# Reading a minibinder's interface with a GNAT acetyltransferase

A lone phenylalanine sits on a helix beside glycine-rich loops at this site on a GNAT-family acetyltransferase from Pseudonocardia. An 88-residue minibinder is modelled against it.

Target sequence: MTARPVLDPAGLDTPFADLWVAVIRAGGAVGFAPDAPEAEIRGLAARSLDEVRAGRLHMIALGGPEDLDGVVFLQPGGGPVVEHRATVLRLMVHPERQGRGLGRLLLAAAVDRARALGLTQLLLSARGGTGLPAFYRHLGWTEVGRFPRALRLGPADWRDEHWFQLDL

Starting binder: SLADFLRRFFSAYQDGGSEAALRRLIEDERRVAREEGELSPEVEAIFEQLERAAEEGEDEIELAERVARLLEMVGDEDAEAVVAEFVI

Modelled complex:
Amino acid sequence: MTARPVLDPAGLDTPFADLWVAVIRAGGAVGFAPDAPEAEIRGLAARSLDEVRAGRLHMIALGGPEDLDGVVFLQPGGGPVVEHRATVLRLMVHPERQGRGLGRLLLAAAVDRARALGLTQLLLSARGGTGLPAFYRHLGWTEVGRFPRALRLGPADWRDEHWFQLDL
Amino acid sequence: SLADFLRRFFSAYQDGGSEAALRRLIEDERRVAREEGELSPEVEAIFEQLERAAEEGEDEIELAERVARLLEMVGDEDAEAVVAEFVI
Repeated sequence: MTARPVLDPAGLDTPFADLWVAVIRAGGAVGFAPDAPEAEIRGLAARSLDEVRAGRLHMIALGGPEDLDGVVFLQPGGGPVVEHRATVLRLMVHPERQGRGLGRLLLAAAVDRARALGLTQLLLSARGGTGLPAFYRHLGWTEVGRFPRALRLGPADWRDEHWFQLDL
Repeated sequence: SLADFLRRFFSAYQDGGSEAALRRLIEDERRVAREEGELSPEVEAIFEQLERAAEEGEDEIELAERVARLLEMVGDEDAEAVVAEFVI
């Protein structure tokens, strides 16, 4: 089972949007509250693939159009003083495939891709109260910041946002 | 270890394990923890949450997040990291 760069996301528009909706409805911590409107999730998924087509976002996928198990993205720095780094975004695994090490596999593939692109630093954020900060620490990422109550999932549900760095 | 137990429990829970099978996993680990003097109130609260989930069939991601928050009180980062794999 191999995660690999996706240079042309043809055929992935519907499967990727379906994946993201499934992850959010299962409680996944990737950009939306659990009850976010499905149309908003599908809209961002479509715009994300447009960014991949435009070369502004790098996609790594596990599986293909018929059986998309997971994805992760690299967003390169957007200016001269940040050309050495990228942000890891939207690491997600299909709910039926979670708990099997596929998240680690996808993240490792993103790191490998970043090295192949000549990058020397990666950043990511993790939602507090999910175990994800411990997950990234266990994988050797260094927490470099925490923004208290930076994420609002609902009126009484505020989460810290933890920022991590990996030097390549 | 608690991390090893939680990996076994959540794998079985995700795969649709019966209430009886899930309770057996919890009972075995509770016994070991008691015998080793490691059954703190915080760890017992985790076992109680897992027993309730086995009975009621709660969504595994919601359960994993709730257990992860309890594990912050225990301070077992290996266990936290294991549980996080079931939300990603």

Every structure and outcome here is computed, not measured. Each step makes replacements in the parent, the best binder so far, and is compared with it.

## Step 1

Q: What does I61Q do in binder helix 4?

A: Predicted binding is improved, and Q61 is kept. Isoleucine rests against target A26, G27 and Q98, whereas glutamine hydrogen-bonds to the backbone of G27 and G28. Glycines leave their backbone accessible, which probably suits an amide.

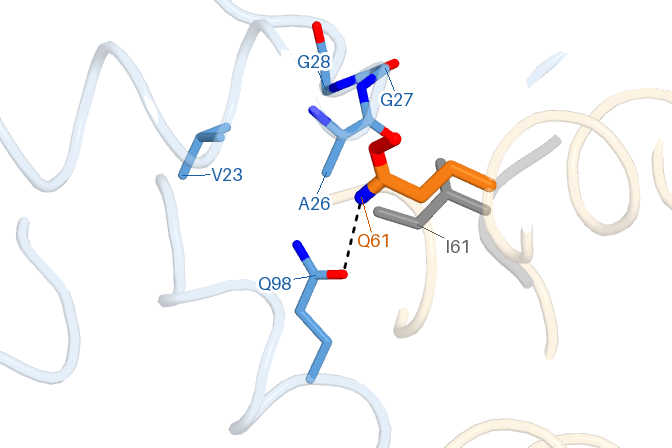
I61Q near target A26, G27, G28 and Q98, with the old side chain gray, the new one orange and target residues blue. Here and below, any dashes link polar atoms that lie close in one sampled model; the text goes by what most predictions agree on, which may be fewer bonds.

## Step 2

Q: How does Q61T + A68S + A84F + V87F fare, across helices 4 and 5?

A: It comes out far behind in the prediction, with no reliable placement, and is dropped. In the parent, A68 and V87 touch target T130, while A84 lies against G131, L132 and F135. Phenylalanines may crowd this surface, and threonine may not reach Q61's partners, but no single cause is isolated.

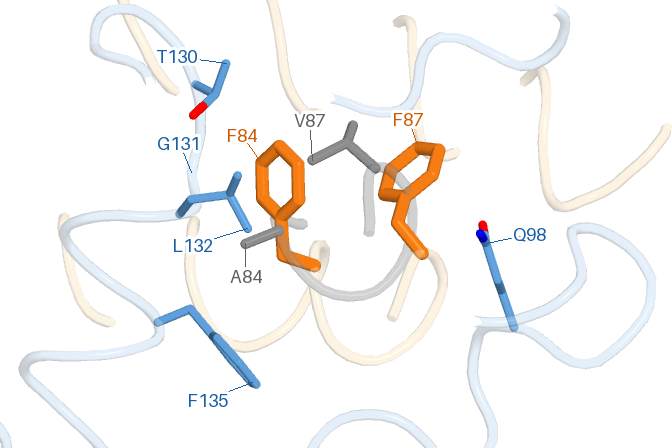
A84F and V87F near target T130, G131, L132 and F135.

## Step 3

Q: What follows from E65Q in helix 4?

A: The replacement is predicted to be helpful and joins the parent. Glutamate touches target T130 and forms a salt bridge with R159; glutamine instead hydrogen-bonds to the backbone of A26 and G27. Binder Q61 shifts to the backbone of target P95, and binder E72 bonds to that of G129. These gains apparently outweigh the lost charge pair.

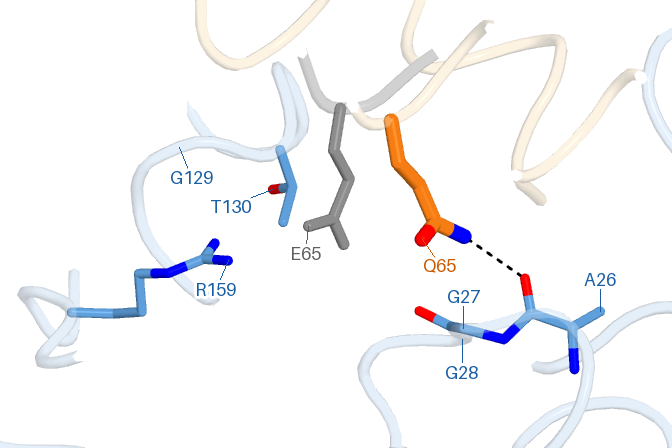
E65Q with target A26, G27, T130 and R159.

## Step 4

Q: Does D78E in helix 5 matter?

A: Predicted binding is sharply reduced, so D78 stays. Aspartate hydrogen-bonds to target H138, which the longer glutamate only grazes. Losing that bond may be costly in this parent.

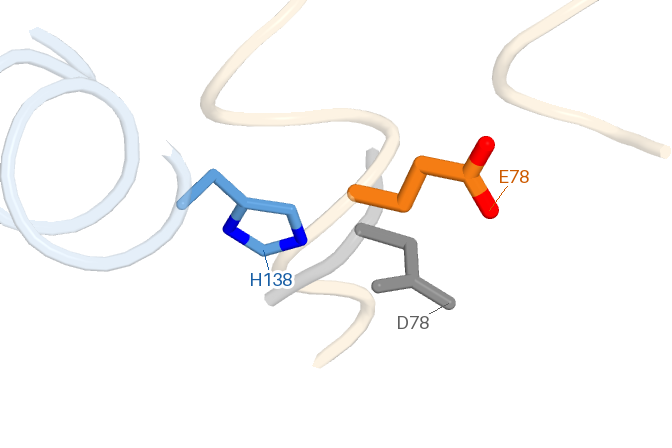
D78E beside target H138.

## Step 5

Q: What happens with R66A in helix 4?

A: It is predicted to be very harmful and is discarded. R66 has no lasting target contact, yet the variant finds no dependable pose. The contacts do not explain this; arginine might support the binder's own fold.

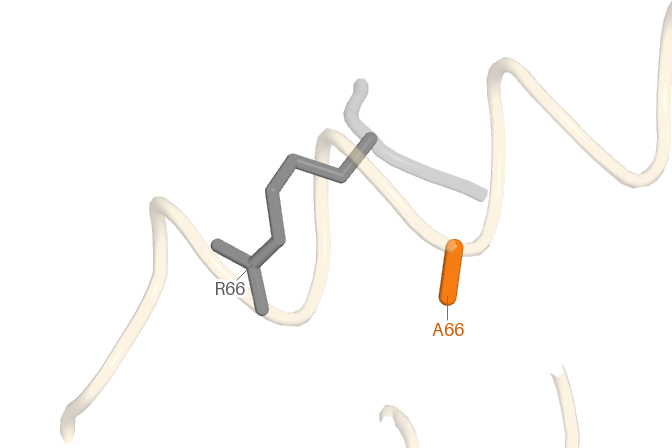
R66A laid onto the parent's pose, with no target residue close enough to draw.

## Step 6

Q: Where does A68L + E77R + D78E + A81V, in helices 4 and 5, land?

A: Far behind in the prediction, without a trustworthy pose, so the parent stands. Binder E77 pairs with target R137, and arginine there would face a like charge. Larger side chains could also crowd A68's contact with target T130 and A81's with A134 and H138. D78E, already unfavorable alone, further blurs the cause.

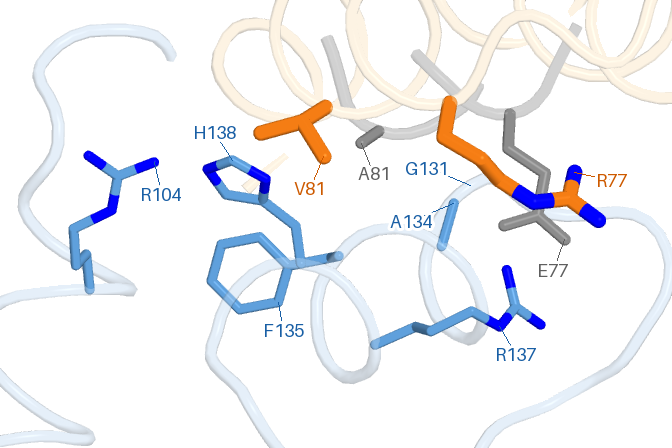
A81V and E77R near target A134, R137 and H138.

## Step 7

Q: What is the effect of Q14R in helix 1?

A: Predicted binding is reduced, and Q14 remains. Both side chains hydrogen-bond to the backbone of target Q98. Arginine also leans on Q98 but brings positive charge near target R100, a likely source of repulsion.

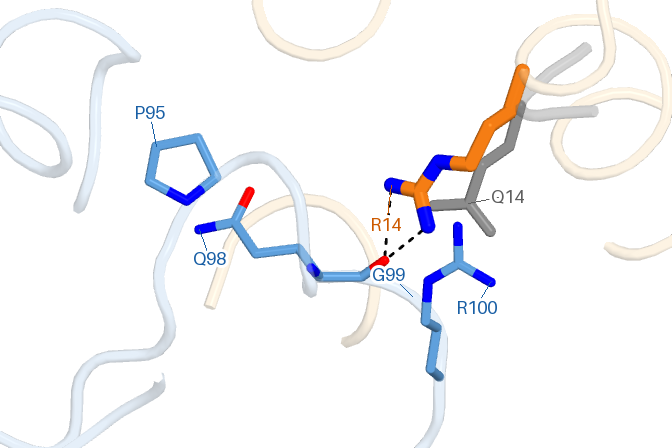
Q14R near target Q98 and R100.

## Step 8

Q: How does D59P fare in the loop before helix 4?

A: It is predicted to be harmless but brings no clear gain, and is not adopted. Neither residue keeps contact with the target. Nearby, binder Q61 trades its backbone partner, target P95, for G27.

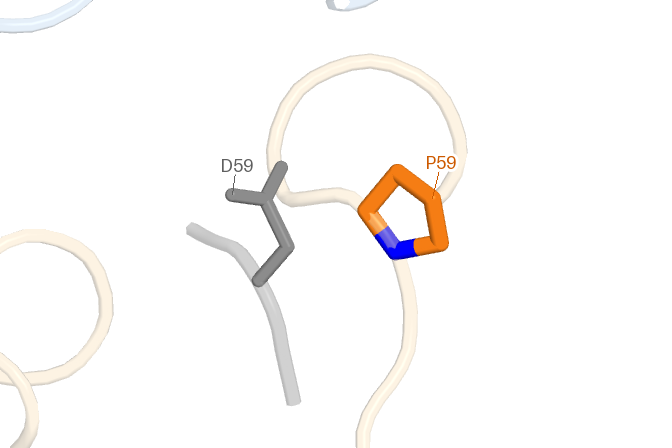
D59P, with no target residue near enough to show.

## Step 9

Q: What does E72D change in helix 4?

A: Predicted binding is essentially unchanged, and the parent keeps E72. The shorter aspartate still touches target G129 but loses the hydrogen bond to its backbone, suggesting that this bond is dispensable.

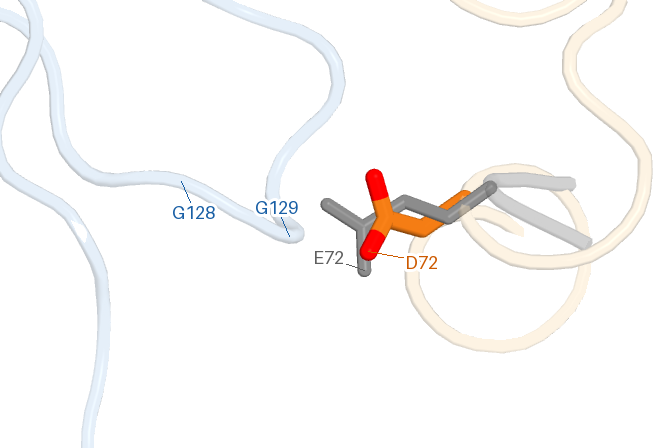
E72D beside target G128 and G129.

## Step 10

Q: What comes of Q61I + E77P + E85R + F86L in helices 4 and 5?

A: Predicted binding is greatly reduced, no pose is convincing, and the set is rejected. Isoleucine cannot make Q61's side-chain hydrogen bonds, and proline removes E77's salt bridge while possibly disturbing the helix. E85R puts a like charge where glutamate pairs with target R104, and F86L alters the contact with target G99. Any of these could contribute.

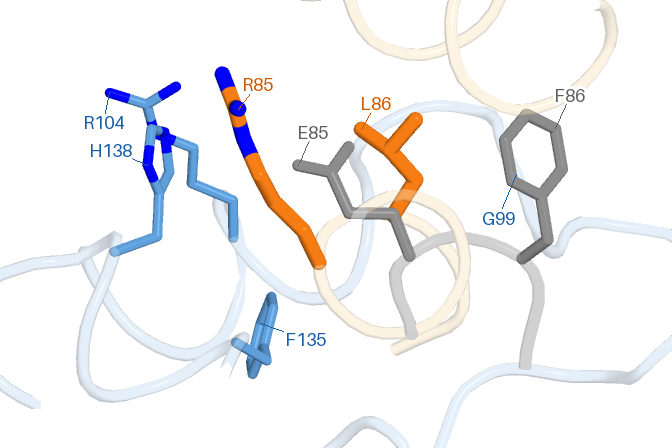
E85R and F86L near target G99, R104 and F135.

## Step 11

Q: How does F86M compare in helix 5?

A: It falls far behind in the prediction, so F86 is retained. Phenylalanine lies against target G99, while methionine only brushes Q98 and G99. A flat ring probably covers exposed glycine backbone better than a flexible chain does.

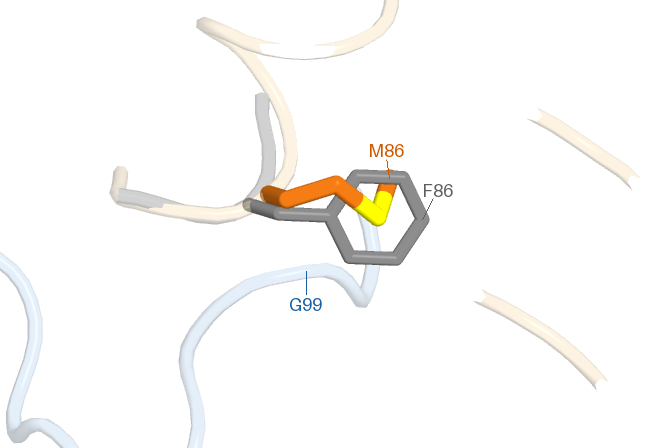
F86M beside target G99.

## Step 12

Q: What results from R34E + E60P + Q65E + E80Q, in helices 2, 4 and 5?

A: The combination is predicted to be harmful and is set aside. Positions 34 and 60 stay off the target, and Q80 settles against target A134. E65 regains its salt bridge with target R159 but gives up the backbone bonds to A26 and G27, while binder R69 loses its pairing with target D157. Step 3 makes Q65E a plausible, though unproven, cause.

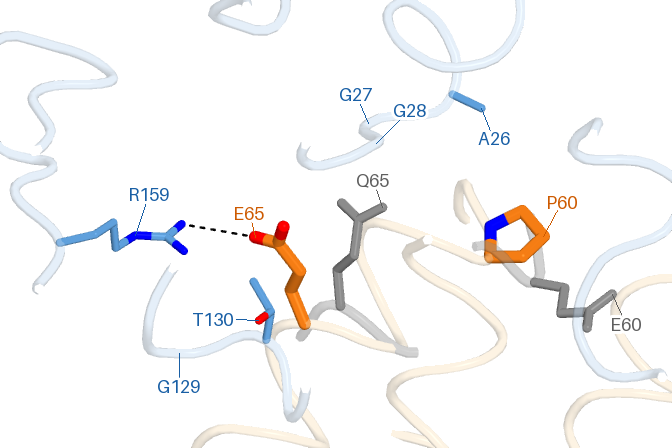
Q65E and E60P, with target A26, G27, T130 and R159.

## Step 13

Q: How does A68N + R69Q + A84S + I88S do, spanning helix 4 to the chain's end?

A: Predicted binding drops steeply, leaving no credible pose, and nothing is kept. R69Q removes the salt bridge with target D157. The others put polar groups against target T130, L132 and F135, where nonpolar side chains sit in the parent. Their separate effects are unknown.

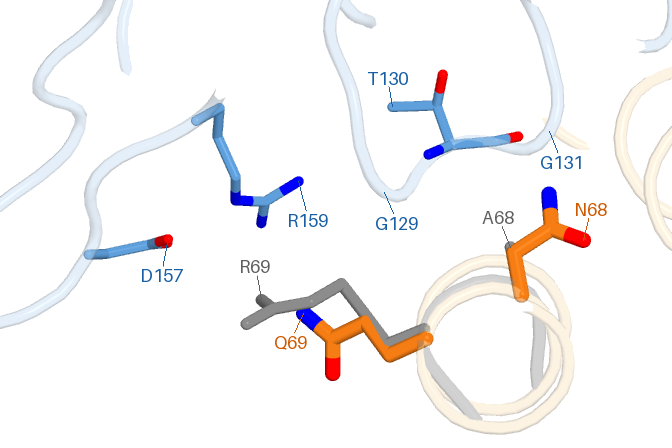
R69Q and A68N laid onto the parent's pose, near target G129, T130, D157 and R159.

## Step 14

Q: What does F47L + E62R + D78E + A84G do, across helices 3, 4 and 5?

A: It comes out ahead in the prediction, and all four carry forward. Position 47 stays off the target, while R62 makes a new hydrogen bond to the backbone of target R25. G84 only skims the surface that alanine touched, and binder V87 now meets target L132. E78 again loses the bond to target H138, so its cost in step 4 seems to be offset or to depend on context. No one replacement can take the credit.

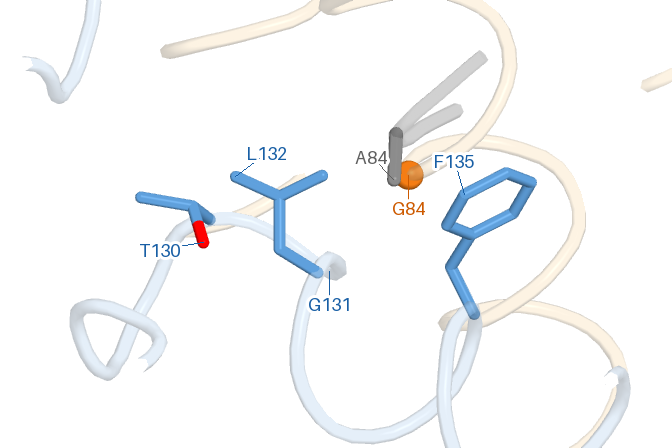
A84G near target T130, G131, L132 and F135.

## Step 15

Q: What does Q14R do in helix 1 of this parent?

A: Here it is predicted to be strongly harmful, and glutamine stays. Q14 now rests on target R100. Arginine preserves the backbone bond to target Q98 but again sets like charges close together, consistent with repulsion. Binder Q61 and Q65 also lose their bonds to target P95 and A26.

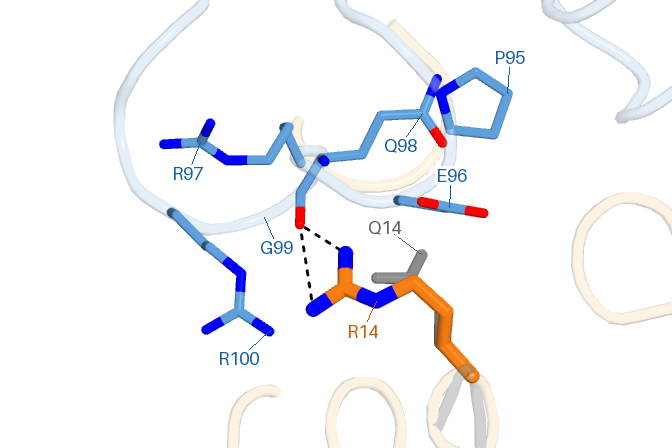
Q14R near target Q98 and R100, with the old binder laid onto the new pose.

## Step 16

Q: And R66A, in helix 4 of the same parent?

A: Predicted binding is again greatly reduced, with no reliable placement, so R66 remains. It still has no persistent target contact, and the interface offers no explanation.

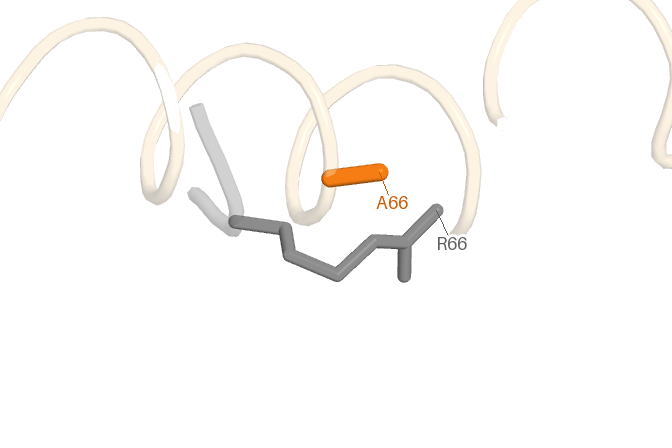
R66A superimposed on the parent's pose, with no target residue within drawing range.

## Step 17

Q: What is the effect of I88T at the binder's C-terminus?

A: The variant lands far behind in the prediction and is not kept. Isoleucine nestles against target L91, L132 and F135. Threonine retains only L91 of these, and its backbone hydrogen bond moves from target G99 to V93. It is probably too small and polar for this hydrophobic patch.

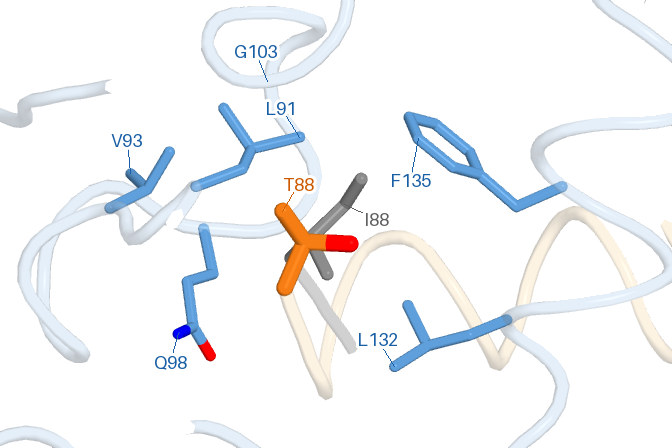
I88T among target L91, V93, L132 and F135.

## What this target wants

The best design comes from step 14 and carries F47L + I61Q + E62R + E65Q + D78E + A84G. Its interface is confidently modelled, and its predicted binding is much improved over the start.

Final binder: SLADFLRRFFSAYQDGGSEAALRRLIEDERRVAREEGELSPEVEAILEQLERAAEEGEDEQRLAQRVARLLEMVGDEEAEAVVGEFVI

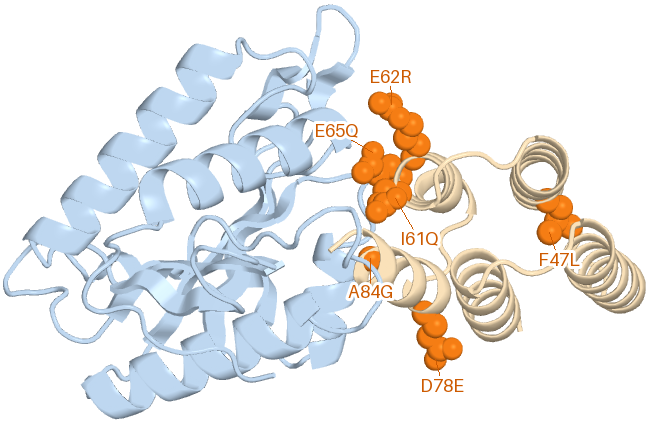
The final complex, with the target pale blue, the binder pale orange and side chains that differ from the start as orange spheres.

The predictions favor neutral amides facing exposed target backbone: binder Q14 at Q98, Q61 at P95 and Q65 at A26. They also favor an aromatic ring at binder position 86 against target G99, and a bulky hydrophobic residue at 88 against target L91, L132 and F135.

Binder R69 and E77 pair with target D157 and R137, R62 reaches the backbone of target R25, and positions 68, 81 and 84 stay small. These preferences are less certain, because those positions change only in groups. Positions 59 and 72 tolerate the replacements tried.

The predictions argue against arginine at 14, methionine at 86, threonine at 88, and D78E on its own. They also favor keeping R66, even though it makes no lasting contact with the target.